Reading a helical interface on ribosomal protein bS20: worked steps with a 93-residue minibinder

The target is small ribosomal subunit protein bS20 from a Candidate Phyla bacterium, possibly one domain of it: MPNKRAAMKDLRQSKKRQARNIKMQTHVKHSYKDIQTLLRMGKTGEATQALLAFQKTADKAARGKSVHRNKANRMKSRLMKRLAGA

The binder begins as this sequence, the first parent sequence: SRLRRAVRERLRLVERRIRELRRGARSAADRQRWKLAMLGAIPMRRLLATPDPTADDREYLRASLEVIRGTADGSPDPERFERSRRRAARLVQ

Predicted complex (target, then binder):
């Protein structure tokens, strides 16, 4: 049953991609929240360092398509605006 | 385009500023300026690498121009550094 084997392989590959995407989305979300917390606490120097690292994380997530490029840019720009206002 | 030319010029000045701050950073304030300059350069590089920038790309650039306003302090030509920021900010709107 060649069509059944191909369908089963497609399903397994799809679930694997979904799991990777969820892990990366979670990492991006947690990193974003951590920087928001640092900014609320007035820890501007620590927030700047974390935002430099976040640039790499957000771009990696966008390259791997776990986060859309436009969403990654909006997250980065929101944190940048908060930092500029701090 | 005029925006891309302005961003290219701004990036040259910011990259020069990064090198100056790296060589001369001795205080916490100078280390912070160095980090802010590095952070602000990223959206400029991305805009120049992107043929059709979106509204989100432009907003990201706009935010970075604000974050690096104070990195001109102590530079050899702070007026030119600030003029390039203002020009890019006008054109990105």
């Amino acid at each position: 049953m060649p069509n059944k084997r191909a369908a089963m392989k497609d399903l397994r590959q799809s679930k694997k991609r979904q799991a990777r995407n969820i892990k990366m989305q979670t990492h991006v979300k947690h990193s974003y929240k951590d920087i928001q917390t640092l900014l609320r606490m007035g820890k501007t120097g620590e927030a700047t360092q974390a935002l430099l690292a976040f640039q790499k994380t957000a771009d990696k997530a966008a390259r791997g398509k776990s986060v859309h490029r436009n969403k990654a840019n909006r997250m980065k720009s929101r944190l940048m605006k908060r930092l500029a206002g701090a | 385009s005029r925006l891309r030319r302005a961003v290219r010029e701004r990036l040259r000045l910011v990259e020069r500023r990064i090198r100056e701050l790296r060589r001369g950073a001795r205080s916490a304030a100078d280390r912070q300026r160095w980090k802010l300059a590095m952070l602000g350069a990223i959206p400029m590089r991305r805009l120049l690498a992107t043929p059709d920038p979106t509204a989100d790309d432009r907003e990201y650039l706009r935010a970075s121009l604000e974050v690096i306003r104070g990195t001109a302090d102590g530079s050899p030509d702070p007026e030119r550094f600030e003029r390039s920021r203002r020009r890019a900010a006008r054109l990105v709107q």

bS20 is a helical protein that binds ribosomal RNA. The site spans two helical stretches of the target, roughly T44 to D59 and R69 to A84. It mixes nonpolar side chains (L51, L52, M80, L83) with polar ones (T48, Q55, N73, S77) and many positive charges (R69, R74, K76, K81).

Two binder helices do most of the work. On helix 2, Q32 hydrogen-bonds T48, L36 meets T48 and L83, and L39 rests among L51, L52, Q55 and M80. On helix 3, D56, D57 and E59 form salt bridges with R74, R69 and K81, while Y60 hydrogen-bonds Q55 and V67 lies against M80, L83 and A84. Structures and binding effects alike are a model's estimates, not laboratory measurements, and whether any of these designs really binds is unknown.

Step 1. The edits are L39→I and E66→R. L39, on binder helix 2, sits against the target's L51, L52, Q55 and M80; E66, on helix 3, only grazes A84. What follows from reshaping one nonpolar side chain and reversing one charge?

Prediction: the pair is predicted to impair binding severely, so the parent sequence stays. The model settles on no reliable complex, leaving no new contacts to read. The cause stays open, and neither edit can be singled out.

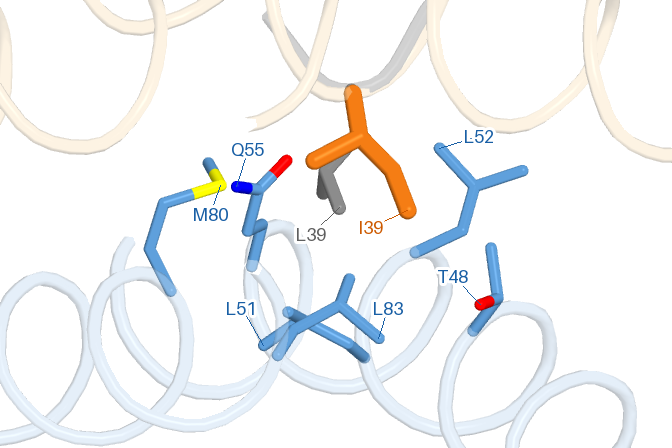
Close-up of L39→I, old side chain gray, new one orange, with target residues T48, L51, L52, Q55, M80 and L83 in blue. The close-ups each come from a single predicted structure, whose polar contacts are dashed; a bond that most other predictions lack is treated as absent in the text.

Step 2. Now R46→H, Y60→W and E66→Y. R46 (helix 2) lies near the target's R69 and K76, like charges all. Y60 (helix 3) hydrogen-bonds Q55 and packs against Q55, K76, S77 and M80. E66 just reaches A84. Does more aromatic surface help?

Prediction: together these edits are predicted to impair binding, and the parent sequence is kept. W60 still covers K76, S77 and M80 but loses Q55 altogether; H46 finds no lasting partner, and Y66 packs against A84. The lost hydrogen bond to Q55 may be part of the cost.

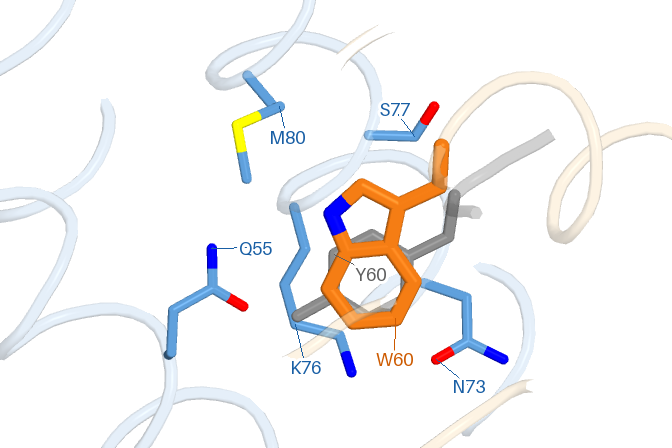
Close-up of Y60→W with target residues Q55, N73, K76, S77 and M80.

Step 3. The edits are I42→V, D57→L and V67→E. On helix 2, I42 leans on the target's Q55. On helix 3, D57 pairs with R69 and hydrogen-bonds N73, while V67 nestles against M80, L83 and A84. Can the acid and the nonpolar residue be changed this way?

Prediction: binding is predicted to be strongly impaired, and the parent sequence is unchanged. The predicted complex is too uncertain to interpret. A likely contributor is polarity: D57→L gives up a charge facing R69, and V67→E puts one among nonpolar contacts. The edits are not separated.

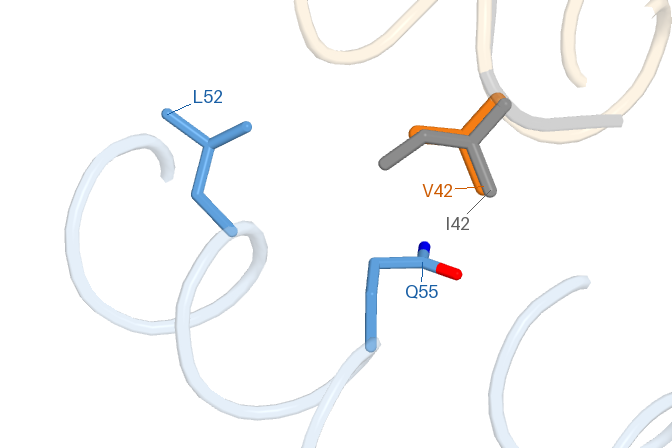
Close-up of I42→V, the variant laid onto the earlier design's pose, with target residues L52 and Q55.

Step 4. This step combines R10→M, L39→I and R46→Q. R10, on helix 1, has no steady target contact. L39 and R46 are as before, the first among L51, L52, Q55 and M80, the second near the positive R69 and K76. Does a neutral residue at 46 suit this site?

Prediction: the trio is predicted to improve binding and becomes the new parent sequence. I39 keeps its neighbors, adds T48, and gains a hydrogen bond from its backbone to Q55. Q46 hydrogen-bonds N73 and K76, and K35 now hydrogen-bonds Q49. Removing a positive charge from a positive neighborhood plausibly helps, though no edit is isolated.

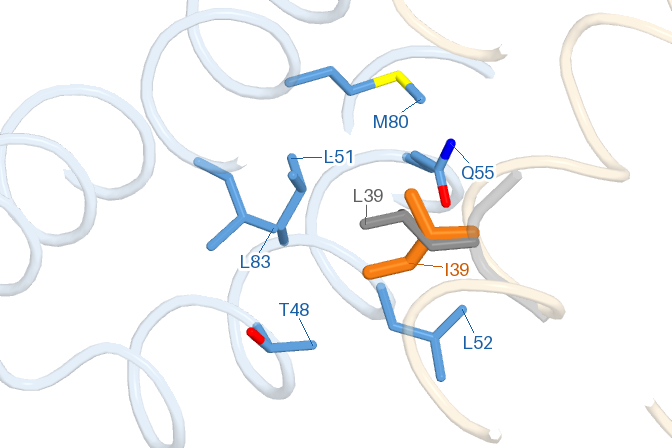
Close-up of L39→I with target residues T48, L51, L52, Q55, M80 and L83.

Step 5. The edits are M38→Q and E66→R. M38 (helix 2) packs against the target's L52, and E66 (helix 3) still barely meets A84. What do a more polar residue and a reversed charge do here?

Prediction: binding is predicted to stay about the same, so the parent sequence is retained. Q38 still covers L52. R66 packs along K81 despite their like charges, while E59 loses its packing on K81 and V67 its contact with A84. These gains and losses may roughly cancel.

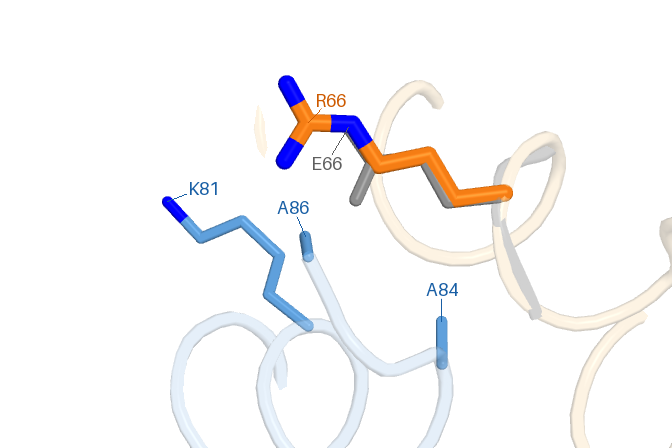
Close-up of E66→R with target residues K81, A84 and A86.

Step 6. Next come P43→A and T50→V. P43, in helix 2, touches the target's M80; T50, in the loop after that helix, hydrogen-bonds R69. Can both contacts be given up?

Prediction: the two edits are predicted to improve binding, and both are carried forward in a new parent sequence. Yet A43 scarcely reaches Q55 and V50 scarcely reaches R69. Y60 gains a backbone hydrogen bond to S77 but loses packing there. The contacts alone do not explain the improvement.

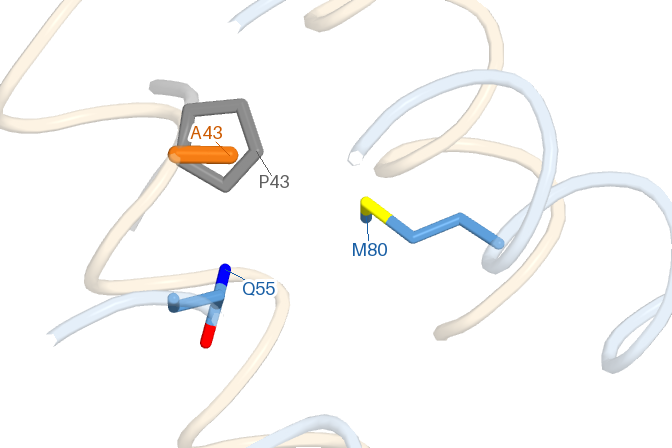
Close-up of P43→A with target residues Q55 and M80.

Step 7. I39→E and Y60→V are tried together. I39 packs against the target's L51, L52, Q55 and M80, with a backbone hydrogen bond to Q55. Y60 hydrogen-bonds Q55, packs on N73, K76 and M80, and has its own backbone bond to S77. Will the binder hold its place?

Prediction: binding is predicted to be strongly impaired; the parent sequence stands. The binder shifts to a different pose, where E39 pairs with K15 and V60 packs against S14, K15 and Q18. An acid probably fits poorly beside L51, L52 and M80, but the loss of Y60 is mixed into the result.

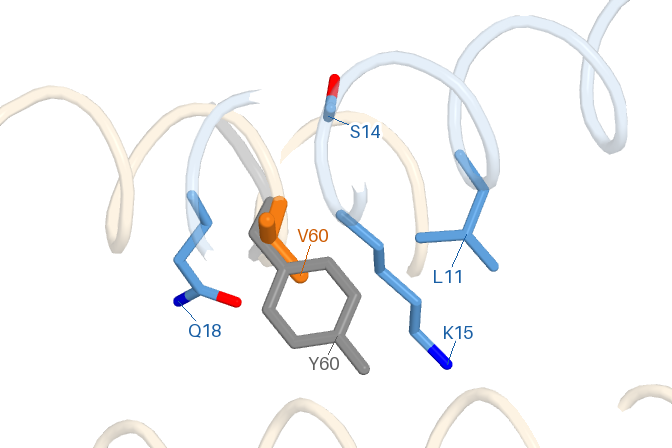
Close-up of Y60→V, the old binder laid onto the new pose, with target residues L11, S14, K15 and Q18.

Step 8. The edits are L36→D and V50→E. L36 (helix 2) packs on the target's T48 and L83, and V50 (loop) lies at the edge of R69's reach. Is a negative charge welcome at both places?

Prediction: this pair is predicted to impair binding greatly, and the parent sequence remains. No trustworthy complex emerges. Placing a charge against nonpolar L83 is a plausible problem, although V50→E is not tested separately.

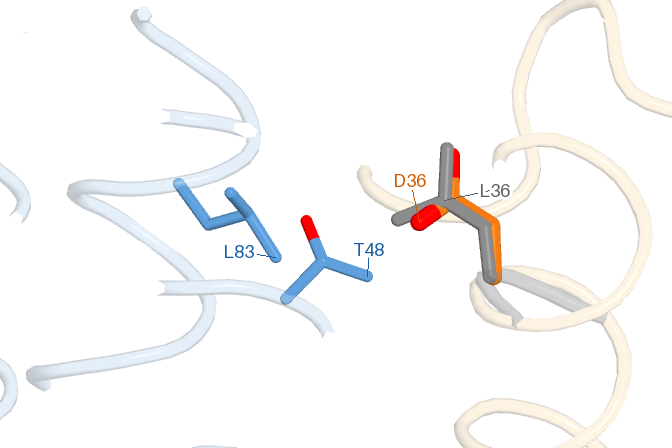
Close-up of L36→D, the variant laid onto the earlier design's pose, with target residues T48 and L83.

Step 9. Consider I39→V with D56→F. I39 has the nonpolar contacts and backbone bond described in Step 7; D56, on helix 3, packs on the target's N70 and R74 and forms a salt bridge with R74. How much does losing that charge matter?

Prediction: little net change in binding is predicted, and the parent sequence is not replaced. V39 keeps L51, L52, M80 and the backbone bond to Q55. F56 packs only on N70. The rest of the interface seemingly tolerates losing the R74 salt bridge.

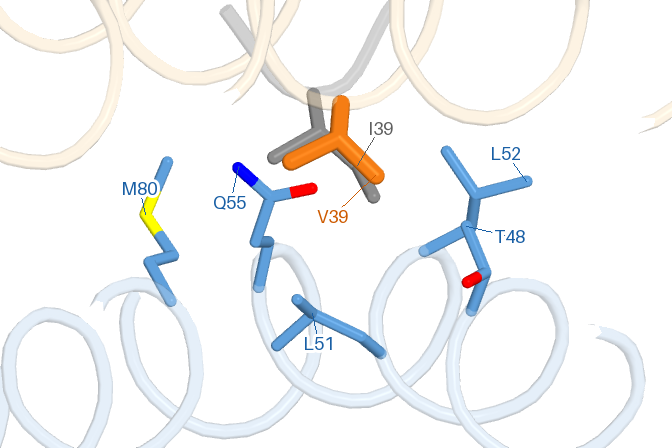
Close-up of I39→V with target residues T48, L51, L52, Q55 and M80.

Step 10. Three nonpolar residues are exchanged for others: L36→M, I42→L and V50→I. In the parent sequence, L36 covers the target's T48 and L83, I42 covers Q55, and V50 grazes R69. Does the exact shape matter?

Prediction: binding is predicted to hold steady, with no new parent sequence. M36 and L42 keep the old contacts, and I50 now packs on R69. Similar size and polarity probably account for the small effect.

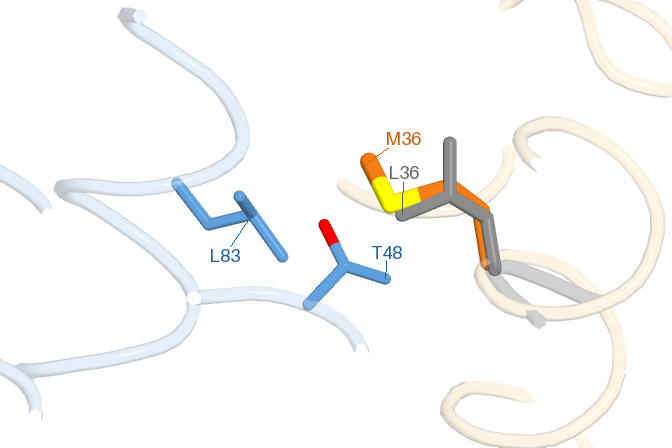
Close-up of L36→M with target residues T48 and L83.

Step 11. All three edits fall on helix 3: E59→Q, Y60→N and V67→W. E59 pairs with the target's K81, Y60 bridges Q55, N73, K76, S77 and M80, and V67 packs on M80. Can this face be rebuilt at once?

Prediction: the set is predicted to impair binding severely, leaving the parent sequence in place. The model gives no dependable complex. Among the likely costs is the exchange of a large aromatic ring for small, polar N60, but the three edits cannot be told apart.

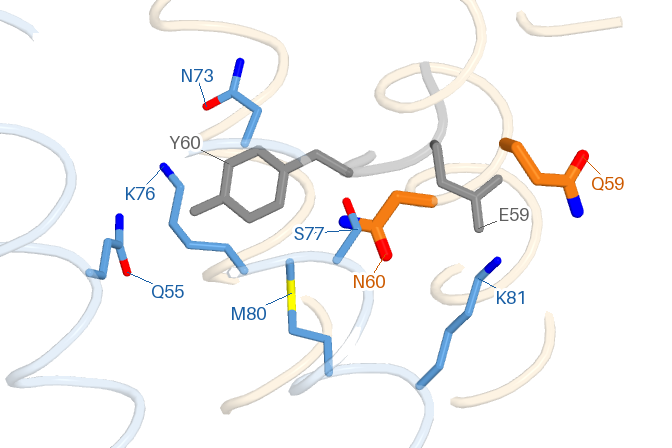
Close-up of Y60→N and E59→Q with target residues Q55, N73, K76, S77, M80 and K81.

Step 12. D56→Y removes the acid paired with the target's R74, while Y60→F removes only the hydroxyl from the ring that hydrogen-bonds Q55 and packs on N73, K76 and M80. Is the ring enough?

Prediction: binding is predicted to be impaired, and the parent sequence is kept. Y56 still packs on N70 and R74, and F60 retains its packing and its backbone bond to S77. What disappears is the salt bridge and the hydrogen bond to Q55. Since Step 9 also loses the salt bridge at little cost, the missing hydroxyl is the likelier culprit, though not a proven one.

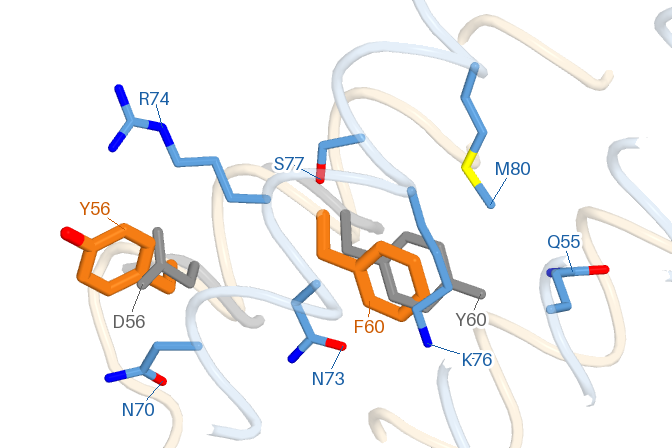
Close-up of Y60→F and D56→Y with target residues Q55, N70, N73, R74, K76, S77 and M80.

Step 13. The edits are I42→E, A63→V and E66→R. I42 packs on the target's Q55, A63 (helix 3) on S77, and E66 slightly on A84. Could new charges and a larger side chain add anything?

Prediction: binding is predicted to be about unchanged, and the parent sequence carries on. E42 keeps Q55 and pairs with K56; V63 moves to M80 and K81; R66 barely meets K81 and A84. Meanwhile Q46 loses its hydrogen bond to N73, which may offset some of the gain.

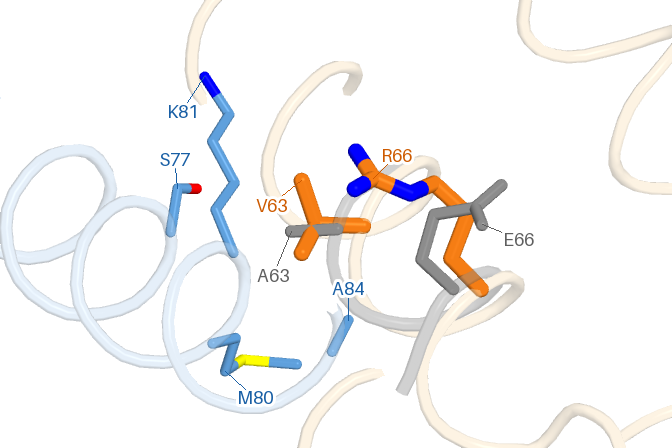
Close-up of A63→V and E66→R with target residues S77, M80, K81 and A84.

Step 14. On helix 2, I39→L and I42→T are combined. I39 sits among the target's L51, L52, Q55 and M80; I42 rests on Q55. Does either position insist on isoleucine?

Prediction: no real change in binding is predicted, and the parent sequence stays. L39 loses M80 but keeps L51, L52, Q55 and the backbone bond; T42 still packs on Q55. Leucine's similar size and polarity likely preserve most of the contact at 39.

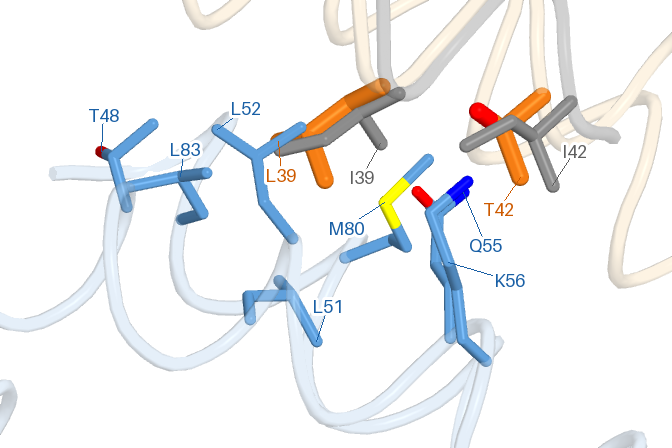
Close-up of I39→L and I42→T with target residues T48, L51, L52, Q55, K56, M80 and L83.

Step 15. The edits are Q32→F, A43→N and V67→I. Q32, on helix 2, hydrogen-bonds and packs on the target's T48; A43 hardly touches Q55; V67 packs on M80. Is an aromatic ring a fair trade for the amide?

Prediction: together they are predicted to impair binding strongly, so the parent sequence is unchanged. F32 packs on T44 and T48, N43 remains marginal, and I67 still covers M80. L36 loses L83 and Y60 loses its backbone bond to S77. These modest shifts do not fully explain so large a drop.

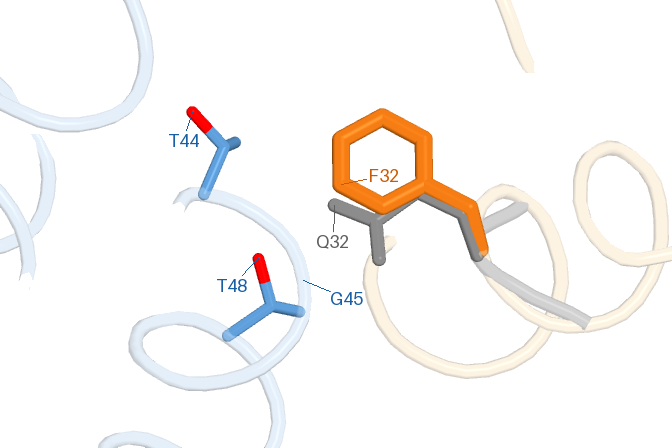
Close-up of Q32→F with target residues T44, G45 and T48.

Step 16. Q32→D and Q46→S shorten two polar side chains. Q32 hydrogen-bonds the target's T48, and Q46 hydrogen-bonds N73 and K76. Are those bonds essential?

Prediction: binding is predicted to remain about the same, and the parent sequence is retained. D32 only brushes G45 and T48, and S46 has no steady contact. The remaining interface apparently compensates for these lost bonds.

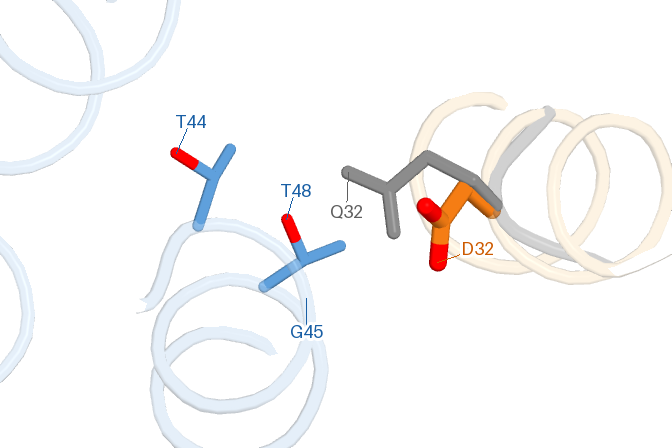
Close-up of Q32→D with target residues T44, G45 and T48.

Step 17. The edits are Q32→A, Q46→W and Y60→R. The first two replace the polar residues of Step 16; the third replaces the ring that meets the target's Q55, N73, K76 and M80. Can the site take all three?

Prediction: binding is predicted to be severely impaired, and the parent sequence is kept. No complex is modelled with confidence. R60 would bring positive charge close to K76, a plausible handicap, but the edits are not separated.

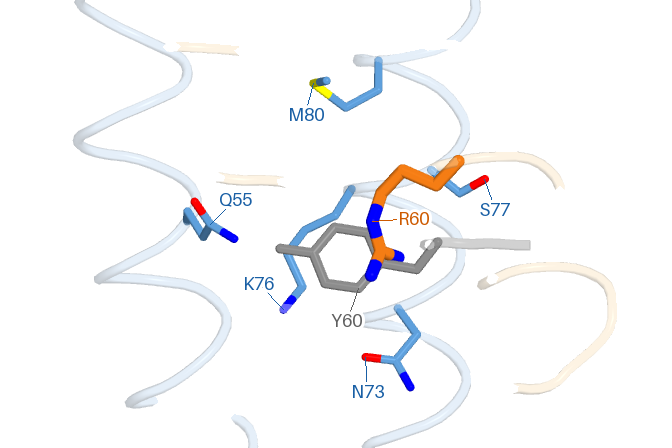
Close-up of Y60→R with target residues Q55, N73, K76, S77 and M80.

The best design overall is therefore the parent sequence set in Step 6, carrying R10→M, L39→I, P43→A, R46→Q and T50→V. It is predicted to bind far better than the starting design: SRLRRAVREMLRLVERRIRELRRGARSAADRQRWKLAMIGAIAMRQLLAVPDPTADDREYLRASLEVIRGTADGSPDPERFERSRRRAARLVQ

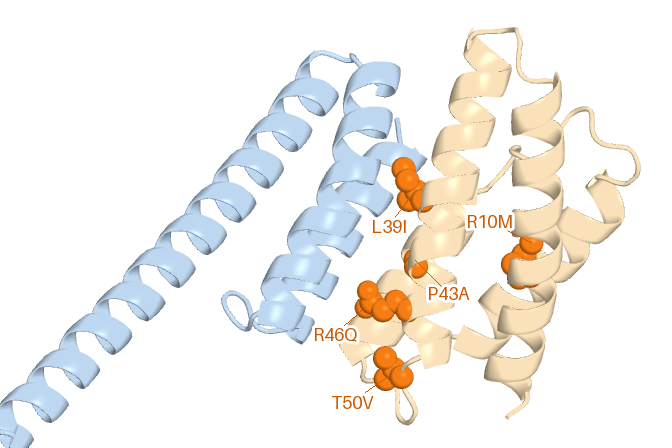
The whole final complex, target pale blue and binder pale orange, with the side chains that differ from the start as orange spheres.

What does this target want from a binder? The predictions favor a nonpolar side chain at 39, facing L51, L52 and M80: isoleucine, valine and leucine all serve, while glutamate accompanies a lost pose. Position 36, beside T48 and L83, likewise accepts leucine or methionine, and aspartate appears in a failed pair.

Position 60 is best left as tyrosine, whose ring packs near K76 and M80 and whose hydroxyl side reaches Q55. All five replacements come with weaker predicted binding, though always alongside other edits. V67 also looks worth keeping, with the same doubt.

Near R69, R74, K76 and K81, acids on helix 3 suit the charge, but not equally firmly: the D56 salt bridge seems dispensable, and D57 and E59 are changed only within failed groups. At 46, neutral glutamine is favored over arginine, and serine is tolerated. Positions 42 and 66 are forgiving. The patterns to avoid are charge among the nonpolar contacts, extra positive charge near the target's own, and several changes at once to the helix 3 face.